# Designing a minibinder against an HPr family phosphocarrier protein

The target is an HPr family phosphocarrier protein from Lachnospiraceae: MKKESIEILAPEGLHARPAGVIVKEAAKFASEIKLAKGAKEVNAKKLISVLSLGAKKGEVVVLTVEGADEDAAFDKIKTLILEAE

The starting design is a 73-residue minibinder: SDFLDLLEIIDDDSDDESFSKVLEQVKKAPDFEEAIKILREFAKKTPNPEVKYIAEQFIEFLEDLREEARKSQ

Folding the sequences together gives this model.
């Protein structure tokens, strides 16, 4: 299991475009991938769930990844979150 | 197809019951145009501003995918 807090740098937060990229890429991995903000935790493979976090610039999300491909999945999804525009 | 790939990442339901029903309709839509039409009508009617915002973001996502699909033809 890999778990890390990540600050949202995207000016508009995890809006449609970065959320779409994240969920499409996450769906390619076998690992369970979760995003949390405060008390709300969602499946990062589901678009409406990710959008519902309402994660904005300057807020912190917790990325949790667990599975056979967790190292590759964690690195890829973390990069997509940090590079979101 | 890009539209069929979309079905895998769309949630089965949401906390809002009306939005859950709309998600079912969107998953059964024959193409991007019908899915976007369904969501636009819902976004106009919903009294919940958070749900309205999410529906509008979903429309934007579908519009982007439709444009990418057109470029692949």
């Amino acid at each position: 299991m890999k778990k890390e807090s990540i600050e949202i740098l995207a000016p508009e937060g995890l809006h449609a475009r970065p959320a779409g990229v994240i969920v499409k890429e996450a769906a390619k991995f076998a690992s369970e991938i979760k995003l949390a903000k405060g008390a709300k935790e969602v499946n990062a493979k589901k678009l409406i769930s990710v959008l519902s976090l309402g994660a904005k610039k300057g807020e912190v999300v917790v990325l949790t990844v667990e599975g056979a491909d967790e190292d590759a999945a964690f690195d890829k999804i973390k990069t997509l979150i940090l590079e979101a525009e | 197809s890009d539209f069929l790939d979309l079905l895998e990442i769309i949630d089965d339901d949401s906390d809002d019951e009306s939005f859950s029903k709309v998600l079912e309709q969107v998953k059964k839509a024959p193409d991007f145009e019908e899915a976007i039409k369904i969501l636009r009508e819902f976004a106009k009617k919903t009294p919940n501003p958070e749900v309205k915002y999410i529906a509008e973001q979903f429309i934007e996502f579908l519009e982007d995918l439709r444009e990418e699909a057109r470029k692949s033809q």

The site spans target H15 to A27 and target K45 to S52. The binder lays helix 4 across both stretches, while the end of helix 1 and the following loop meet target K46 to S49. Every structure here is modeled, and every binding outcome is a prediction drawn from such models, with nothing measured.

Each design edits the best binder so far, called the incumbent. Edited positions always belong to the binder, and target residues are marked as such.

## The loop after helix 1 and its surroundings

The first design changes E to N at position 8, D to F at position 11 and F to H at position 19. According to the prediction, it binds far worse than the incumbent. Binder D11 hydrogen-bonds to target S49 and to the backbone of target L47, I48 and S49, as a carboxylate often does at the start of a helix. Phenylalanine cannot do this, a plausible cause, though the variant has no reliable pose to inspect.

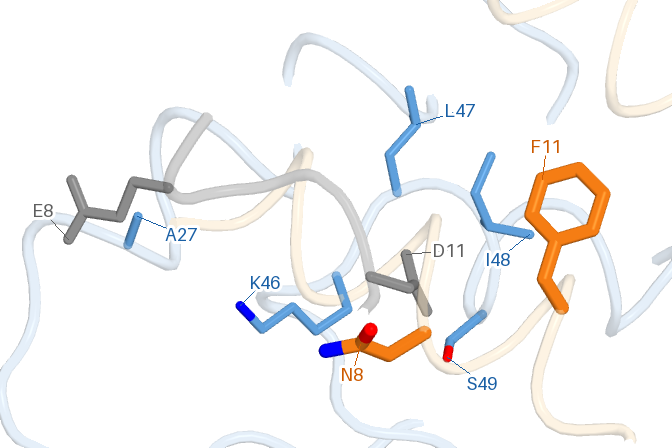
D to F at position 11 and E to N at position 8, overlaid on the earlier pose near target K46 to S49, with old side chains gray, new ones orange and target residues blue. In every panel, a dashed line is a polar contact in that particular model; the text follows the consensus of the predictions, so the two can differ.

Next come I to P at position 10, D to E at position 11 and F to I at position 61. My read of the prediction is a large loss in affinity. No dependable pose emerges. Glutamate keeps the charge of D11 but may overreach, proline restricts the loop, and isoleucine replaces a ring that rests on target G20 and L47. Any of these could contribute.

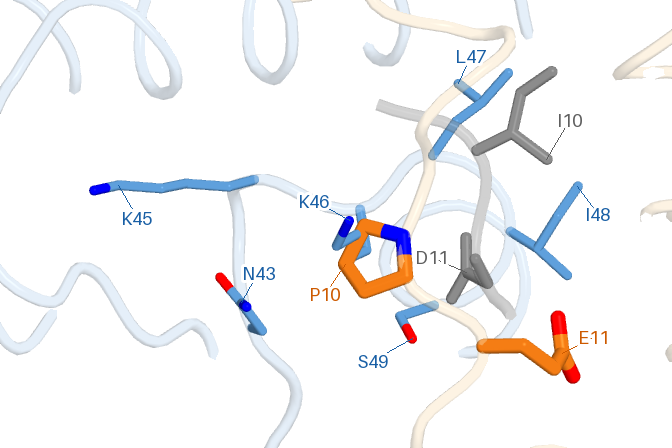
D to E at position 11 and I to P at position 10, overlaid on the earlier pose near target K45 to S49.

For D to E at position 15 with E to H at position 50, the computed verdict is strongly detrimental. The original residues only graze target K40 and S52, respectively, and the variant's placement is uncertain. The contacts do not explain this result.

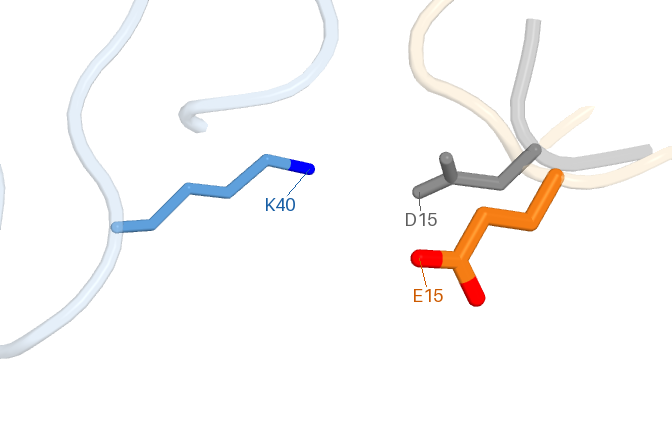
D to E at position 15, overlaid on the earlier pose beside target K40.

Now take D to N at position 11 and F to W at position 19. Against the incumbent, this design ranks far lower for predicted binding. W19 lies against target I48, as F19 does. N11 keeps a hydrogen bond to target S49, and binder D13 adds one, but the bonds from position 11 to the target backbone disappear. This suggests that a neutral amide is a poor substitute for the carboxylate, despite their similar shapes.

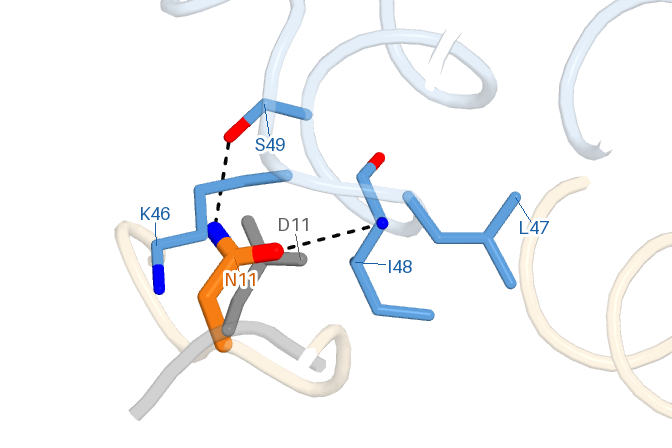
D to N at position 11, with target K46 to S49.

## Helices 1 and 4 across the hydrophobic patch

After I to L at position 9 and Y to W at position 53, predicted affinity stands above the incumbent's. L9 keeps the contact with target V23 and the backbone hydrogen bond with target L47, and also reaches target K24. Where Y53 only brushes the surface, the larger W53 packs against target H15 and L51. Added burial at either position may outweigh the lost salt bridge from binder D64 to target R17. Both edits carry forward.

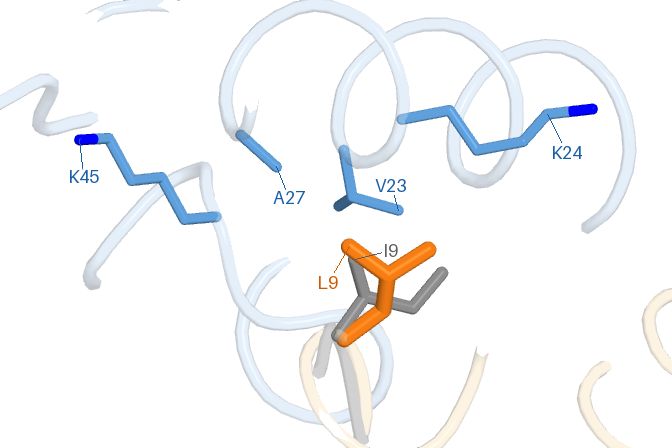
I to L at position 9, with target V23, K24, A27 and K45.

With L to E at position 9 and I to Y at position 10, the modeled binder seems to bind far less strongly than the new incumbent. It finds no convincing pose. In the incumbent, L9 covers target V23 and I10 leans on target L47. Burying a charge beside valine is probably costly, though the bulky tyrosine may also interfere.

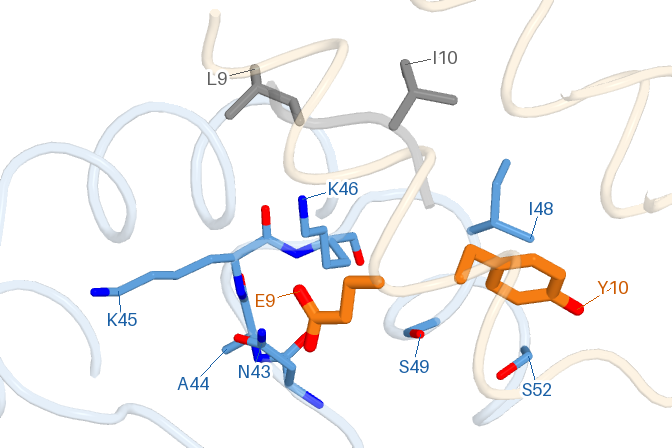
L to E at position 9 and I to Y at position 10, overlaid on the earlier pose near target K45, K46 and I48.

Changing F to Y at position 58 and E to R at position 60 gives, according to the prediction, far worse binding. Y58 still meets target L47 and I48, but R60 gives up the contact with target A16. The binder shifts, breaking the backbone hydrogen bonds from E8 and L9 to target K46 and L47. New salt bridges to target R17 and K24 apparently do not compensate.

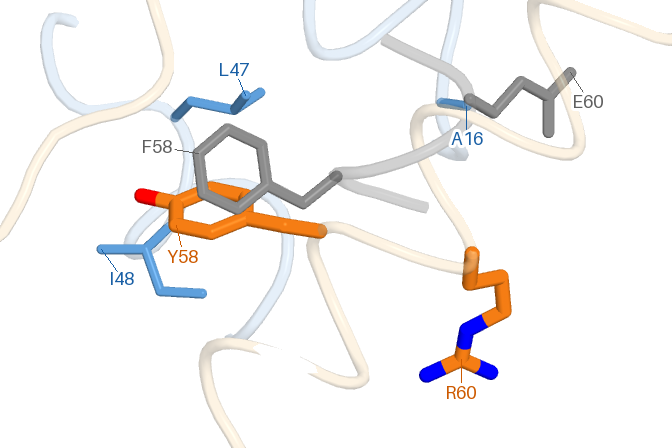
F to Y at position 58 and E to R at position 60, with target A16, L47 and I48.

Consider D to E at position 15, Q to E at position 57 and F to V at position 58. I read the prediction as a large drop in affinity. Without a trustworthy pose, we reason from the incumbent, where D15 pairs with target K40 and Q57 hydrogen-bonds to the backbone of target A16. Glutamate lacks glutamine's donor group, and valine probably covers target L47 and I48 less fully than phenylalanine.

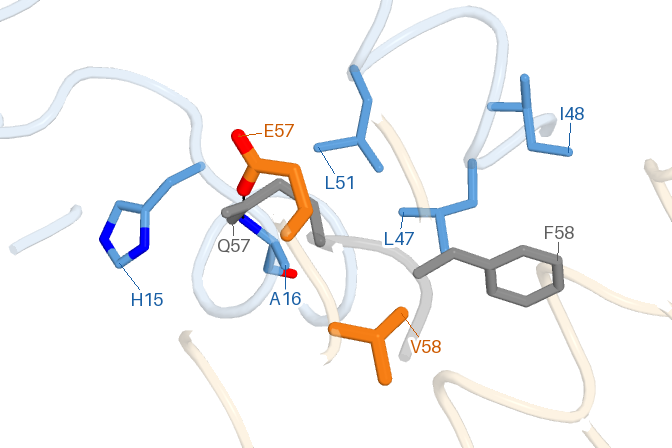
Q to E at position 57 and F to V at position 58, with target A16, L47, I48 and L51.

For E to W at position 8 with F to Y at position 58, the modeled verdict is heavily unfavorable. W8 rests on target A27, but the backbone bond to target K46 is gone, and binder L9 loses its hold on target V23 and L47. Y58 keeps the old ring's partners. Its hydroxyl may be awkward in these nonpolar surroundings, but its effect cannot be separated from the tryptophan's.

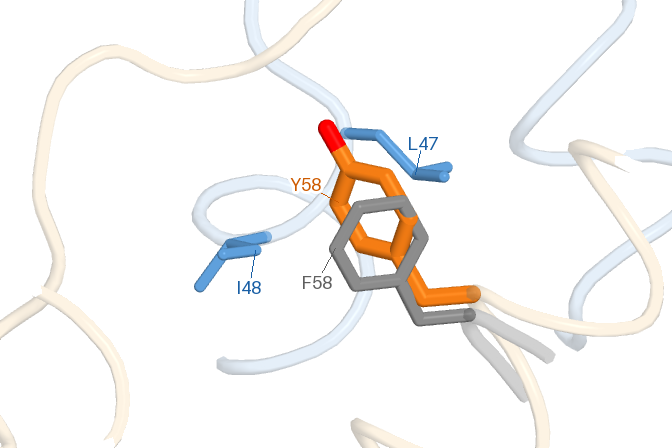
F to Y at position 58, with target L47 and I48.

The design with I to A at position 10 and F to V at position 61 ranks far below the incumbent for predicted binding. A10 no longer reaches target L47, and V61 exchanges target G20 for A16. Binder D11, though unedited, loses its bonds to the backbone of target L47 and I48. Nearby packing may therefore help hold the aspartate in place.

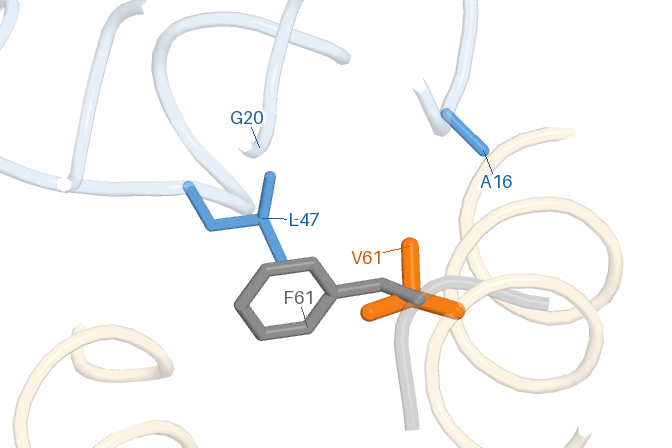
F to V at position 61, with target A16, G20 and L47.

After Q to F at position 57 and F to Y at position 58, computed affinity stands far below the incumbent's. F57 gives up the hydrogen bond to target A16 and lies against target I48, L51 and S52. Y58 retains its neighbors, but the binder moves and the backbone bonds of E8 and L9 break. The extra hydrophobic surface appears a poor trade for the original alignment.

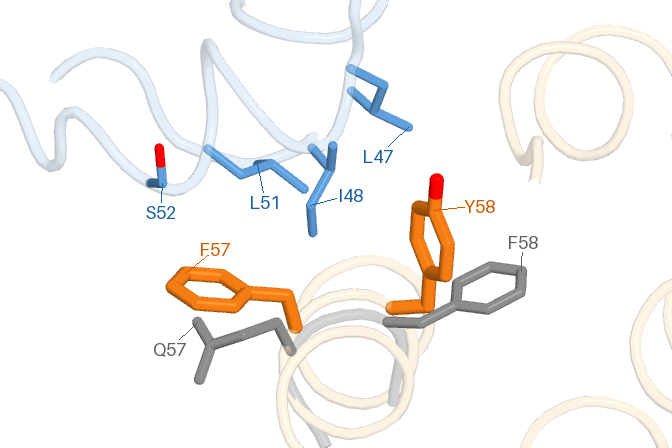
Q to F at position 57 and F to Y at position 58 near target L47, I48, L51 and S52, with the old binder overlaid on the new pose.

With E to F at position 8 and E to V at position 60, the modeled binder seems to bind about as strongly as the incumbent. F8 touches target A27 while preserving the backbone bond to target K46. V60 still meets target A16, and binder D64 regains its salt bridge to target R17. Neither glutamate looks essential, but the incumbent stays.

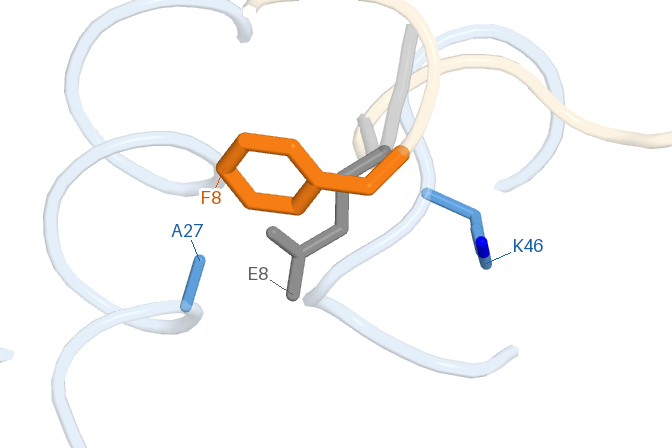
E to F at position 8, with target A27 and K46.

Next are D to S at position 11, W to Y at position 53 and F to M at position 58. The prediction is far worse binding. In a displaced pose, S11 and M58 make no lasting contact, and Y53 keeps target L51 but loses target H15. Serine is probably too short, and too weak an acceptor, to replace aspartate, though all three edits remove contacts.

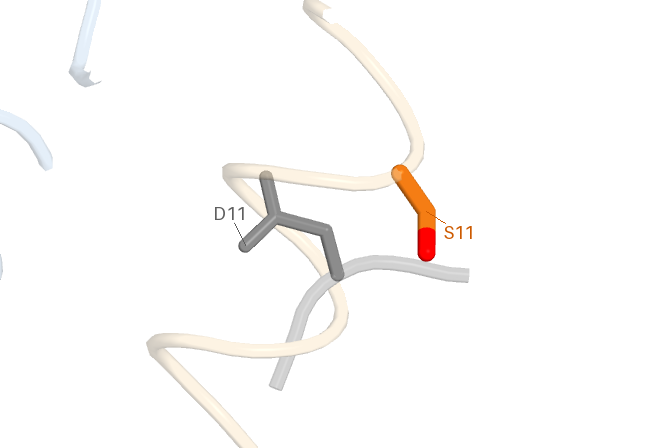
D to S at position 11, with the old binder overlaid on the new pose.

For L to I at position 9 with L to M at position 23, my read of the model is a large loss in affinity. I9 loses target K24, and M23 only skims target I48, against which L23 packs. Binder I10's packing and D11's hydrogen bond with target L47 also go. Side-chain shape seems to matter even when hydrophobicity is conserved.

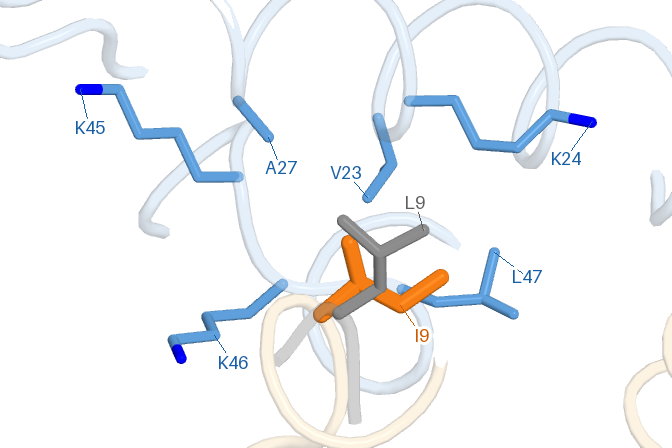
L to I at position 9, with target V23, K24, A27 and L47.

## The rim at target K24 and the adjoining core

Now change S to H at position 14, E to R at position 56 and L to E at position 65. The computed verdict is beneficial. Unlike S14, H14 hydrogen-bonds to target S52, while position 56 has no stable contact before or after. L65 scarcely reaches target K24, whereas E65 packs against it and takes over the salt bridge from binder E68. Either new polar contact could explain the gain. All three edits carry forward.

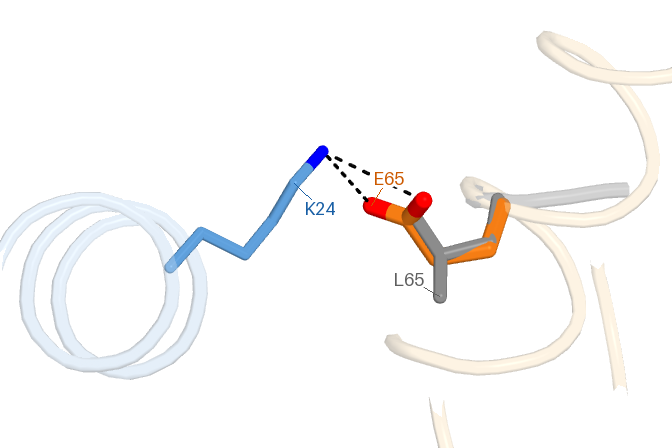
L to E at position 65, with target K24.

A design with L to M at position 9, F to M at position 58 and E to L at position 65 ranks far lower for predicted binding than this incumbent. M9 keeps leucine's contacts, but M58 loses target L47 and L65 cannot form the salt bridge to target K24. Those two losses are the likelier causes.

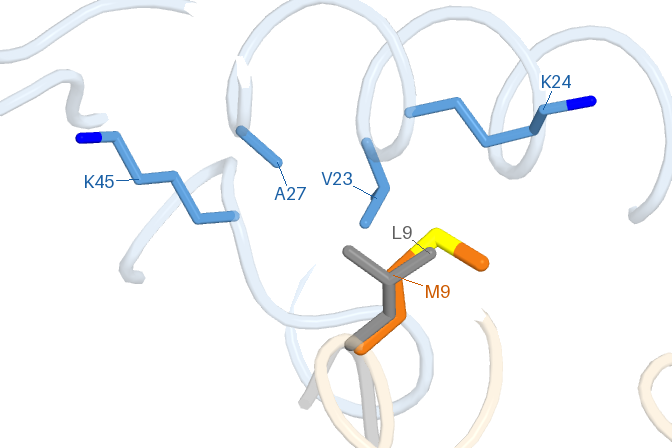
L to M at position 9, with target V23, K24, A27 and K45.

After D to N at position 11 and Q to R at position 57, expected affinity falls far below the incumbent's. The model cannot place the binder with confidence. Asparagine again removes the charge facing the target backbone, and arginine may be too long for the space by target A16 and L51.

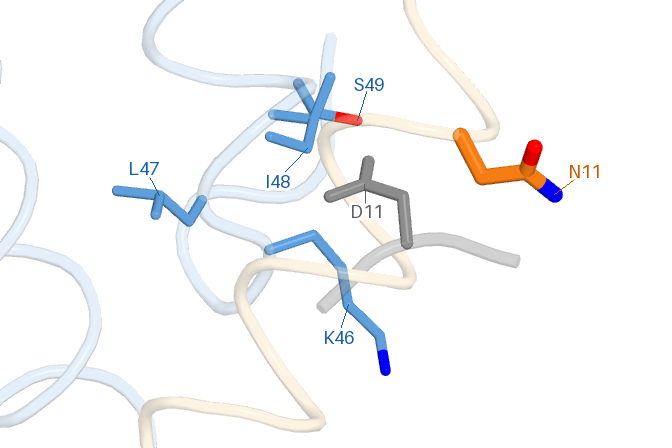
D to N at position 11, overlaid on the earlier pose near target K46 to S49.

With L to A at position 6 and E to A at position 65, the modeled binder seems to bind less strongly than the incumbent. A65 loses target K24, and binder D11 loses its bond to the backbone of target L47. This fits a useful role for the salt bridge, although L6, which has no persistent target contact, might support the binder's fold.

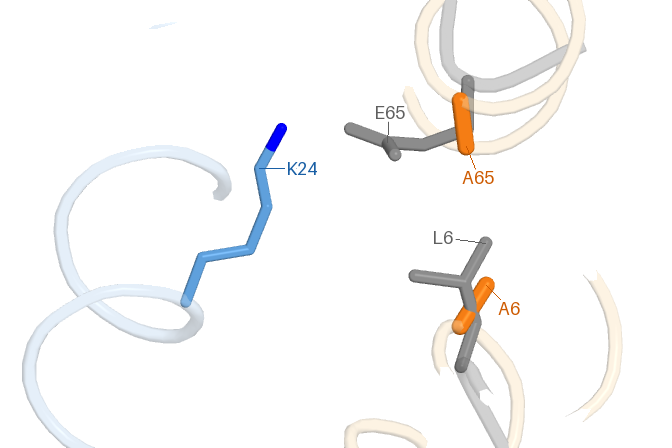
E to A at position 65 and L to A at position 6, with target K24.

Take L to A at position 9, F to L at position 19 and F to Y at position 58. According to the prediction, binding is far worse. A9 loses target V23, K24 and L47, and L19 hardly reaches target I48. Y58 keeps its partners, but the loop's contacts rearrange, with binder D12 and H14 meeting target I48 as D11 loses part of its grip. The smaller side chains plausibly leave the patch underfilled, and tyrosine may add to the cost.

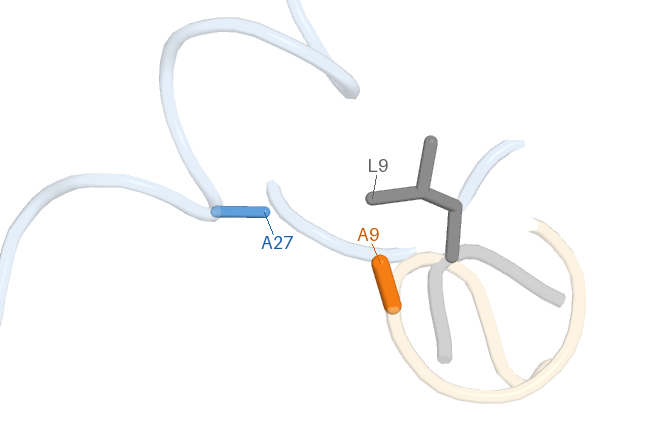
L to A at position 9 near target A27, with the old binder overlaid on the new pose.

## The interface as a whole

The best design, predicted to bind far better than the start, is: SDFLDLLELIDDDHDDESFSKVLEQVKKAPDFEEAIKILREFAKKTPNPEVKWIARQFIEFLEDEREEARKSQ

It carries I to L at position 9, S to H at position 14, Y to W at position 53, E to R at position 56 and L to E at position 65. Its interface is modeled with confidence.

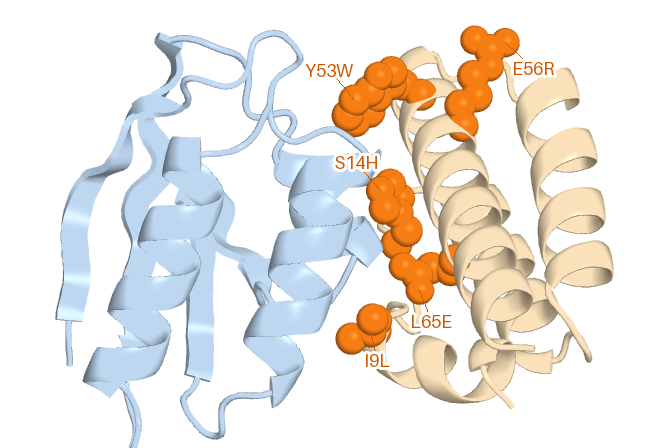
The final complex, with the target pale blue, the binder pale orange and side chains that differ from the start as orange spheres.

Because the edits come in groups, preferences at single positions are inferences. The predictions favor aspartate at binder position 11, facing the backbone of target L47 to S49, with the backbone hydrogen bonds of positions 8 and 9 intact. Around this anchor they favor fitted hydrophobic side chains: L9 on target V23, I10 and F61 on target L47, F19, L23 and I54 on target I48, F58 across target L47 and I48, and W53 on target H15 and L51.

At the edges, the favored partners are polar: Q57 for the backbone of target A16, H14 for target S52 and E65 for target K24. Positions 8 and 60 appear more tolerant, accepting phenylalanine and valine together.

The predictions disfavor designs that replace D11, shrink or charge position 9, put tyrosine at position 58, or remove the ring at position 58 or 61. New peripheral contacts do not appear to repay the loss of the central backbone hydrogen bonds.